The target is a PIN domain-containing protein from Candidatus Pacearchaeota.

Target sequence: MLILPDTNFLIYLVKQKLFYQLDLFSPNYKFIVLDKIEEELEKLAVKNDNAKVVLSVLDTMKKDKIISIVKVEGKADNAIIKTAEKHKTENFAVATLDKELINRLKKIHVKIIIIRARKKLEYF

Starting minibinder sequence: NEEEEKRERREAAKVRLKIFKRAYENRKEKFKKSGGKKESPETYKRVMKIFEDNMAEREKLIQ

Backbone model:
Amino acid sequence: MLILPDTNFLIYLVKQKLFYQLDLFSPNYKFIVLDKIEEELEKLAVKNDNAKVVLSVLDTMKKDKIISIVKVEGKADNAIIKTAEKHKTENFAVATLDKELINRLKKIHVKIIIIRARKKLEYF
Amino acid sequence: NEEEEKRERREAAKVRLKIFKRAYENRKEKFKKSGGKKESPETYKRVMKIFEDNMAEREKLIQ
């Protein structure tokens, strides 16, 4: 399964100790991370300890080749939609907490991974 | 094939736990090599605890 996470989703996974649930959700998942999201994580990591952990984990995943960094143009939300359109016929999901992004993804029939109030990863 | 799928999930979970452990050890090594000059000991301790708590949560579920 290919998973495209946004910045806040990754930080929340670490903050709430939910990273293991991705393994249970899809044991052979790979990340697609937009360069814009990695850049945002780098900026946040100056003051956010959870973002520091996220970056360290992503760097390790690069060495194991279970993550792809994709260079994109424009604003991150628009780039997420464009990338999702390219992959929507595959075993692919966007992982996000952003309600506006969720509504846009629903319109193009992309699978969406969310975190419910009980700290559980689910499809929307 | 259900037993094989369970086995594959367990093996994938072990590989993913190793990724977190490796990231943890890499950060520890970087702190030691810099002599604490690139990152304060206080920040280092906080970040390492976040790693430790995340790994502990996953270990509960593998066992």
């Amino acid at each position: 399964m290919l998973i495209l996470p946004d910045t806040n989703f990754l930080i929340y996974l670490v903050k709430q100790k939910l990273f293991y649930q991705l393994d249970l959700f899809s044991p052979n998942y790979k990340f697609i991370v937009l360069d814009k999201i990695e850049e945002e994580l780098e900026k946040l990591a100056v003051k956010n300890d959870n973002a520091k952990v996220v970056l360290s984990v992503l760097d390790t995943m690069k060495k194991d080749k279970i993550i792809s960094i994709v260079k994109v143009e424009g604003k991150a939300d628009n780039a997420i939609i464009k990338t999702a359109e390219k992959h929507k016929t595959e075993n692919f999901a966007v992982a996000t907490l952003d309600k506006e992004l969720i509504n846009r993804l629903k319109k193009i029939h992309v699978k969406i991974i969310i975190i419910r109030a009980r700290k559980k990863l689910e499809y929307f | 094939n259900e037993e094989e799928e369970k086995r594959e999930r367990r093996e994938a979970a072990k590989v993913r736990l190793k990724i977190f452990k490796r990231a943890y050890e890499n950060r520890k090594e970087k702190f030691k090599k810099s002599g604490g000059k690139k990152e304060s000991p206080e920040t280092y301790k906080r970040v390492m605890k976040i790693f430790e708590d995340n790994m502990a949560e996953r270990e509960k579920l593998i066992q």

All structures and binding outcomes here are computed, and none has been checked by experiment.

## Variant 1

What happens when the binder changes from A to G at position 23, R to I at 27 and E to I at 57?

Prediction: The mutations are tolerated, with no clear gain. The pose shifts, and G23 lacks alanine's packing against target S56 and V57. I27 trades a hydrogen bond to target S56 for contact with T60, while I57 keeps target Y20 but leaves K17. A new salt bridge from binder K30 to target D59 may offset these losses. The starting design stays.

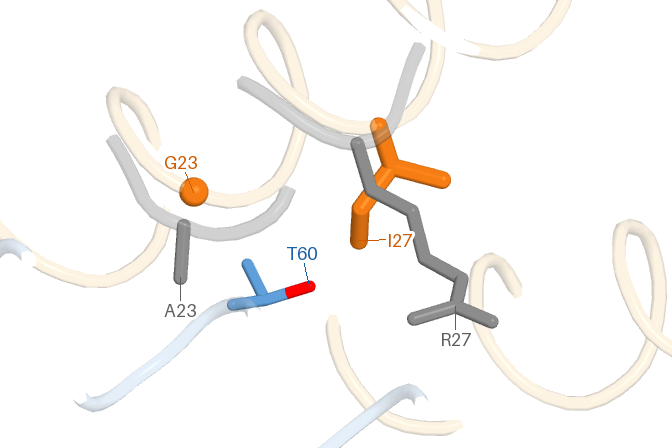
A to G at 23 and R to I at 27 near target T60, with the old binder overlaid on the new pose, old side chains gray, new ones orange and target residues blue. Only one of the repeated predictions is pictured each time, with dashes for its possible hydrogen bonds; some don't hold up in repeat predictions, and the text doesn't count them.

## Variant 2

How does the binder fare with R to K at position 22, I to A at 50 and E to Y at 57?

Prediction: It binds far more weakly. In a shifted pose, K22 loses arginine's contact with target T60 and its salt bridge to D64. The small A50 gives up isoleucine's packing on target D49, N50 and V53. Y57 lies against target Y20, D23 and L24, apparently too little to compensate. The blame cannot be assigned to one mutation.

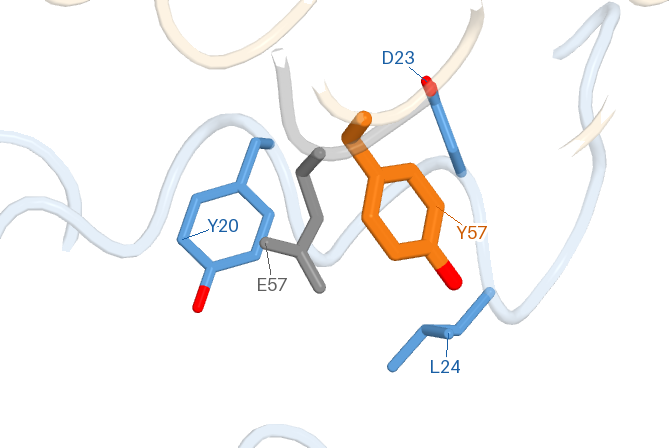
E to Y at 57 with target Y20, D23 and L24, the old binder overlaid on the new pose.

## Variant 3

What does R to Q at position 46 do on its own?

Prediction: Affinity falls. Binder R46 forms a salt bridge with target D49, whereas the neutral glutamine rests against V53 instead. The pose also moves, and binder R16 and I19 lose some of their contacts. The charge pair probably helps hold the second helix in place.

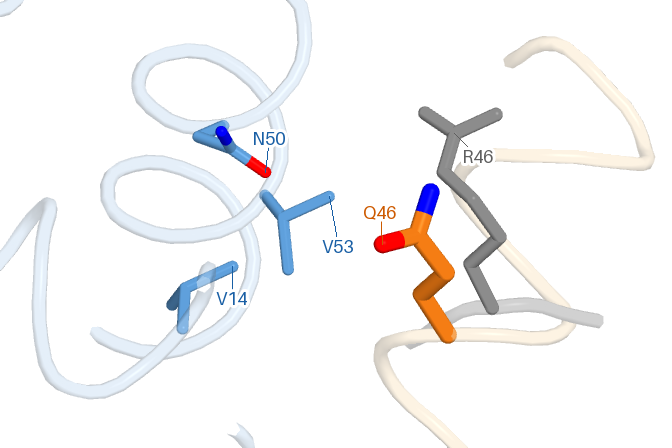
R to Q at 46 with target V14, N50 and V53, the old binder overlaid on the new pose.

## Variant 4

What comes of combining A to N at position 13, R to L at 16 and R to S at 27?

Prediction: Binding is about the same. L16 leaves arginine's partners, target D23 and Y29, for the aromatic rings of F19 and Y20, a reasonable setting for leucine. N13 engages target D23, which alanine only grazed, and S27 retains the hydrogen bond to S56. Gains and losses seem to balance, and the starting design is kept.

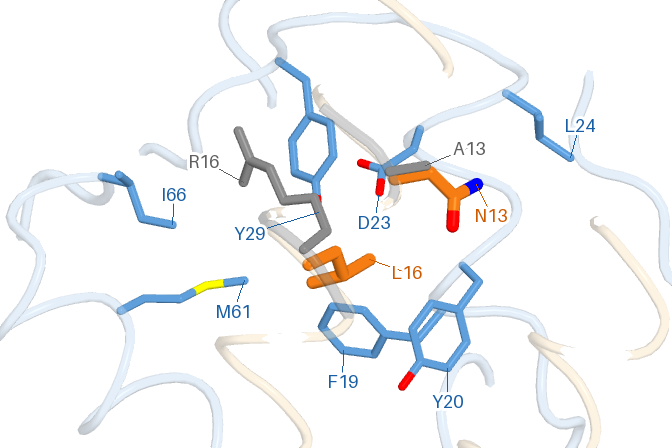
R to L at 16 and A to N at 13, with target residues including F19, Y20 and D23.

## Variant 5

What is the effect of I to W at position 19, R to F at 27 and N to Q at 54?

Prediction: This variant is inferior by the score. W19 keeps isoleucine's contact with target M61 and exchanges T60 for F19, V57 and I66. F27 cannot make arginine's hydrogen bond to target S56. Q54 still bonds to the backbone of target V14 but leaves K17. Broader hydrophobic contact does not ensure improvement, and these contacts identify no single cause.

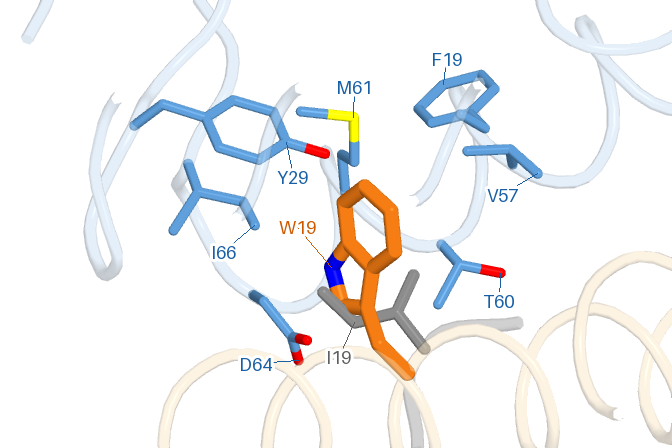
I to W at 19, with target residues including F19, V57, M61 and I66.

## Variant 6

What follows from reversing a charge, with R to E at position 58?

Prediction: The binder binds far more tightly. R58 lies against target Y20 and forms a salt bridge with D23, while E58 has little contact with the target. Binder R16 now takes over that bridge and moves from target Y29 onto F19 and Y20. A plausible reading is that the two arginines compete for one acidic site, and removing one lets the other settle. This becomes the best design so far, and E58 is carried forward.

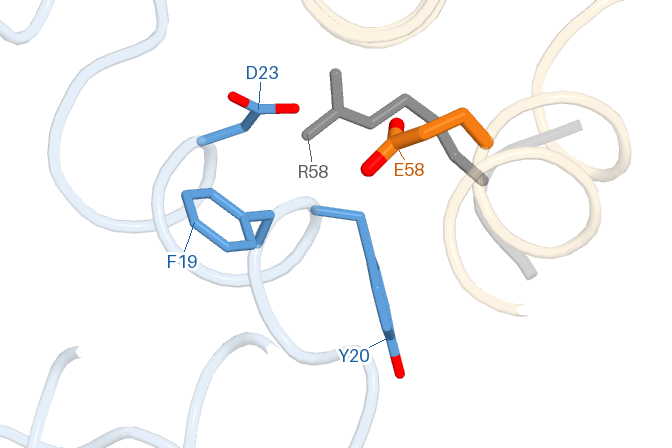
R to E at 58 with target F19, Y20 and D23.

## Variant 7

How does R to Q at position 22 compare with the best design so far?

Prediction: The mutation is tolerated, without benefit. Glutamine keeps the contact with target T60 but loses the salt bridge to D64. That bridge therefore seems dispensable, unlike the one at binder position 46. R22 stays.

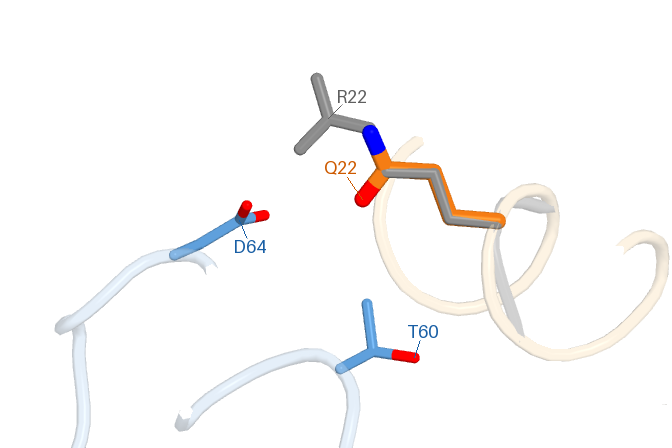
R to Q at 22 with target T60 and D64.

## Variant 8

What about F to E at position 20, R to F at 22 and F to L at 51?

Prediction: The combination is severely damaging. Binder F20 nestles against target F19 and V57, and glutamate all but abandons them. F22 keeps target T60 without the bridge to D64, and L51 holds V53 but loses S56. Placing a charge at a hydrophobic patch is a likely cause, although it is not tested alone.

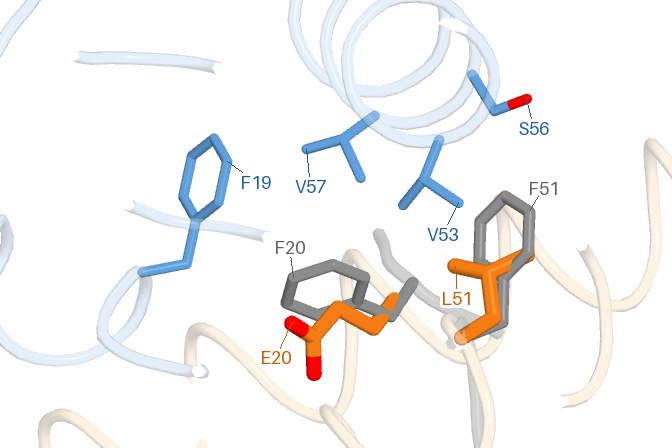
F to L at 51 and F to E at 20 with target F19, V53, S56 and V57.

## Variant 9

Where do R to I at position 16, N to T at 26 and R to Y at 46 lead?

Prediction: The variant binds worse. I16 retains target F19 but loses Y20 and the salt bridge to D23. Y46 only skims target D49, so a second bridge disappears. T26 gives up a faint contact with target K63. Leaving both aspartates without their positive partners probably explains the decline.

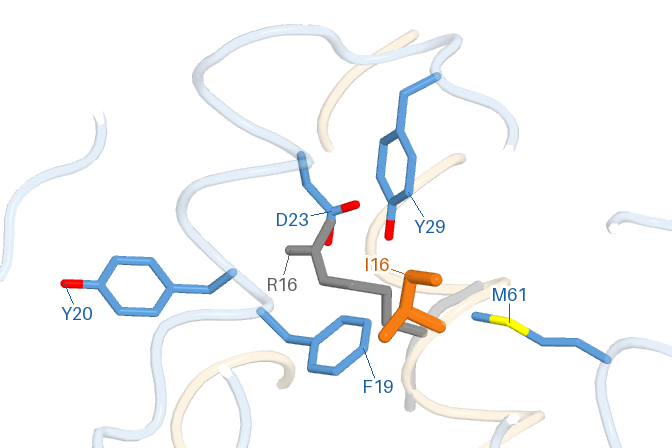
R to I at 16, with target residues including F19, Y20 and D23.

## Variant 10

How does the design respond to F to L at position 20, R to P at 27 and Y to F at 44?

Prediction: Affinity falls. The smaller L20 loses target F19 and scarcely reaches V57. P27 drops arginine's contact with target K52 and its hydrogen bond to S56, and proline may also strain the helix. Position 44 has no lasting target contact in either form, making the other two mutations the likelier causes.

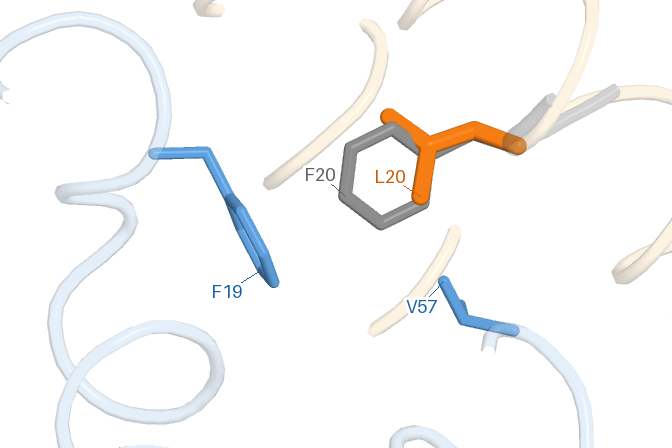
F to L at 20 with target F19 and V57.

## Variant 11

What does E to Y at position 57 do by itself?

Prediction: It makes no clear difference and is not kept. Like glutamate, tyrosine lies against target K17 and Y20, though binder N54 loses its contact with K17. This suggests that the damage in variant 2 comes from the accompanying mutations, with the caveat that the background differs.

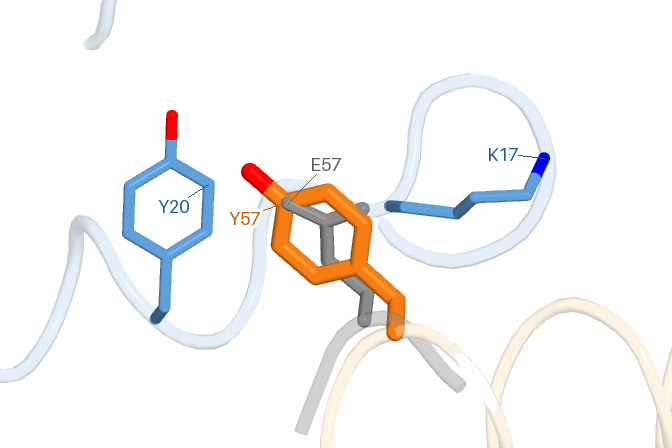
E to Y at 57 with target K17 and Y20.

## Variant 12

What results from R to K at position 22, N to R at 26 and M to Q at 48?

Prediction: This variant is superior by the score. K22 preserves the contact with target T60 and the salt bridge to D64. Where asparagine only brushes target K63, R26 packs against it despite their like charges and hydrogen bonds to T60. Position 48 remains off the interface, and binder R27 touches target S56 without its former hydrogen bond. No mutation can claim the credit alone, and all three enter the best design so far.

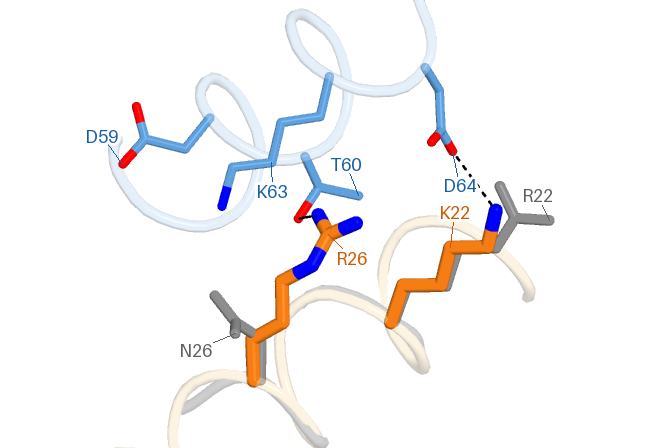
N to R at 26 and R to K at 22 with target D59, T60, K63 and D64.

## Variant 13

How do R to M at position 16, T to E at 43 and F to H at 51 work together?

Prediction: They are damaging. M16 touches target F19 and M61 but loses Y20 and the bridge to D23. E43 turns threonine's contact with target K52 into a salt bridge, yet brings a negative charge close to D49. The more polar H51 keeps target V53 and loses S56. The new bridge appears insufficient to cover these costs.

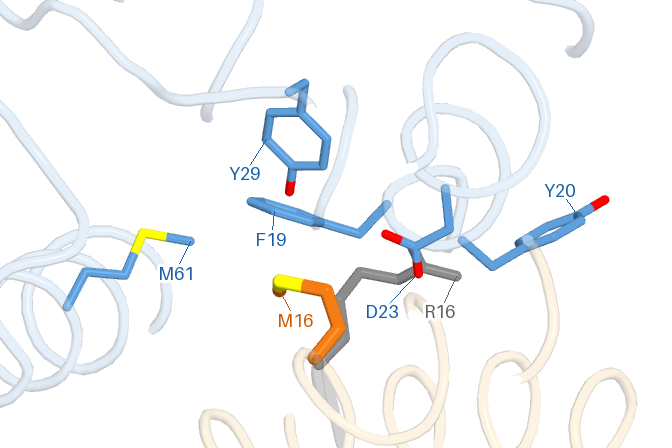
R to M at 16, with target residues including F19, Y20, D23 and M61.

## Variant 14

What happens with K to E at position 30?

Prediction: Affinity is essentially unchanged. Neither side chain makes a stable target contact in this pose, which probably explains why the charge matters so little. K30 stays.

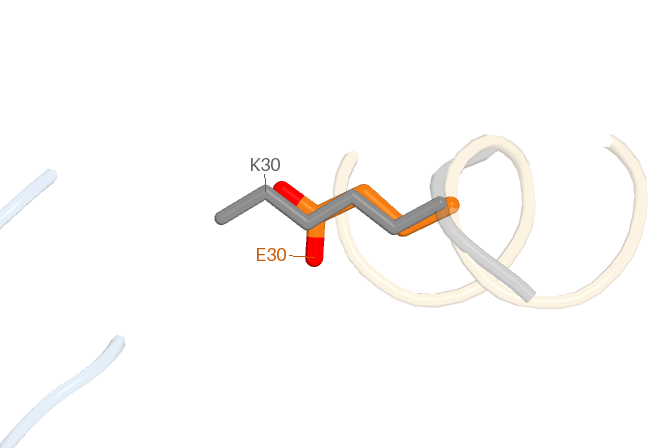
K to E at 30, with no target residue near enough to show.

## Variant 15

And with N to S at position 1?

Prediction: The mutation is tolerated and is not adopted. Both residues sit at the binder's terminus without a steady hold on the target. Binder R27 loses its contact with target S56, at no evident cost.

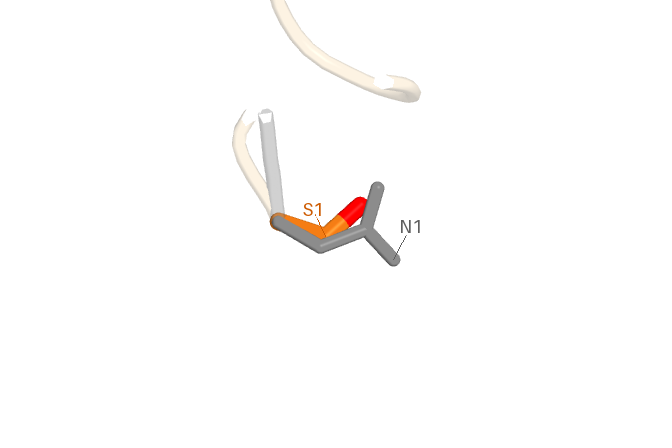
N to S at 1, with no target residue within range.

## Variant 16

What is the outcome of R to K at position 27, F to L at 51 and E to N at 57?

Prediction: The binder binds more weakly. K27 and L51 both withdraw from target S56, though L51 keeps V53. N57 stays on target Y20 and swaps packing against K17 for a hydrogen bond to its backbone. Binder R16 also loses target F19. Reduced packing at position 51 may contribute, but the mutations are not separated.

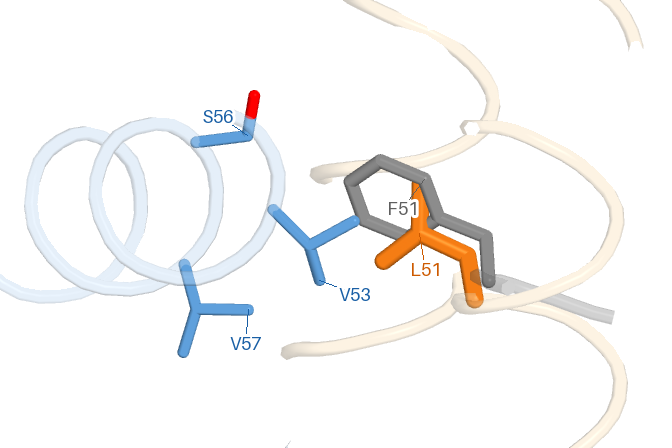
F to L at 51 with target V53, S56 and V57.

## Variant 17

How does E to M at position 57 perform?

Prediction: It binds about as well. Methionine covers target K17 and Y20 just as glutamate does, suggesting that this contact relies little on negative charge. E57 remains.

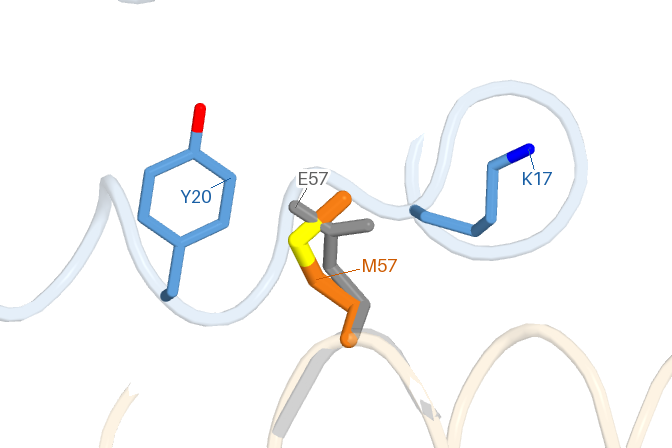
E to M at 57 with target K17 and Y20.

## Variant 18

What changes with R to Y at position 26?

Prediction: The variant is neither superior nor inferior by the score. Tyrosine loses the hydrogen bond to target T60 and most contact with K63, but also removes a pairing of like charges. These effects may cancel, so the contacts of binder R26 do not clearly explain the gain in variant 12. R26 is retained.

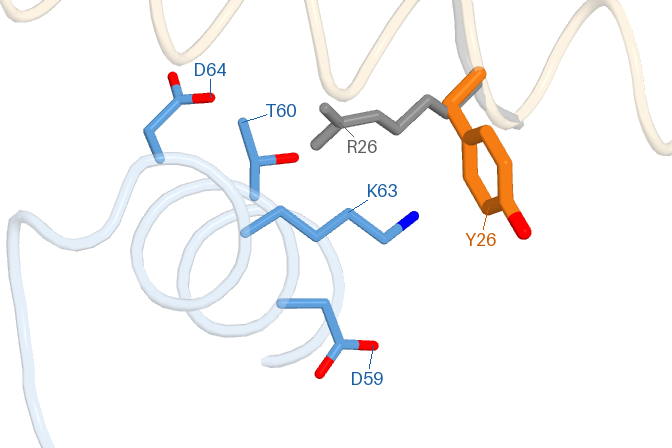
R to Y at 26 with target D59, T60, K63 and D64.

## Variant 19

What do E to Q at position 8, R to H at 9 and E to K at 57 do?

Prediction: Affinity holds roughly level, and the mutations are not kept. Q8 loses contact with target P27, while H9 touches D23 as arginine does. K57 still lies against target K17 and Y20, so even a positive charge seems acceptable here.

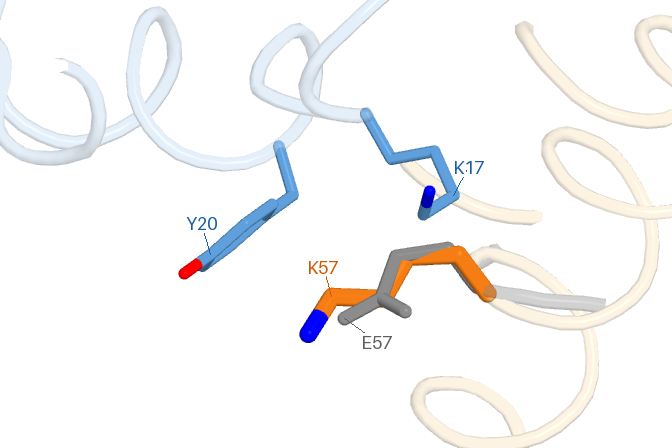
E to K at 57 with target K17 and Y20.

## The final design

The best design overall is variant 12, carrying R to E at position 58, R to K at 22, N to R at 26 and M to Q at 48. It is predicted to bind far better than the starting design, with a confidently modelled interface.

Final sequence: NEEEEKRERREAAKVRLKIFKKAYERRKEKFKKSGGKKESPETYKRVQKIFEDNMAEEEKLIQ

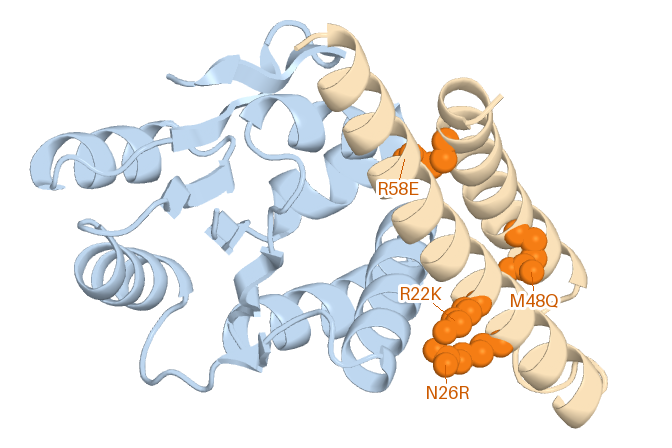
The final complex, with the target pale blue, the binder pale orange and side chains that differ from the start as orange spheres.

## What the target wants

The predictions favor two helices that cover a hydrophobic surface and pair with nearby acidic residues. Binder I19 meets target T60, M61 and I66, binder F20 meets F19 and V57, and binder I50 and F51 cover V53. Isoleucine at 19 and 50 and phenylalanine at 20 and 51 are the safest choices. Every variant replacing one is predicted to bind worse, although each also carries other mutations.

Arginine at binder position 46, paired with target D49, is supported by a single mutation. So is glutamate over arginine at 58, the largest predicted gain, which leaves binder R16 to bridge target D23 and lie against F19 and Y20. Binder positions 22, 26 and 57 accept varied side chains, while 1 and 30 appear to matter little.

The predictions argue against crowding two arginines around target D23, leaving target D49 without a positive partner, and putting smaller or charged side chains into the binder's hydrophobic face.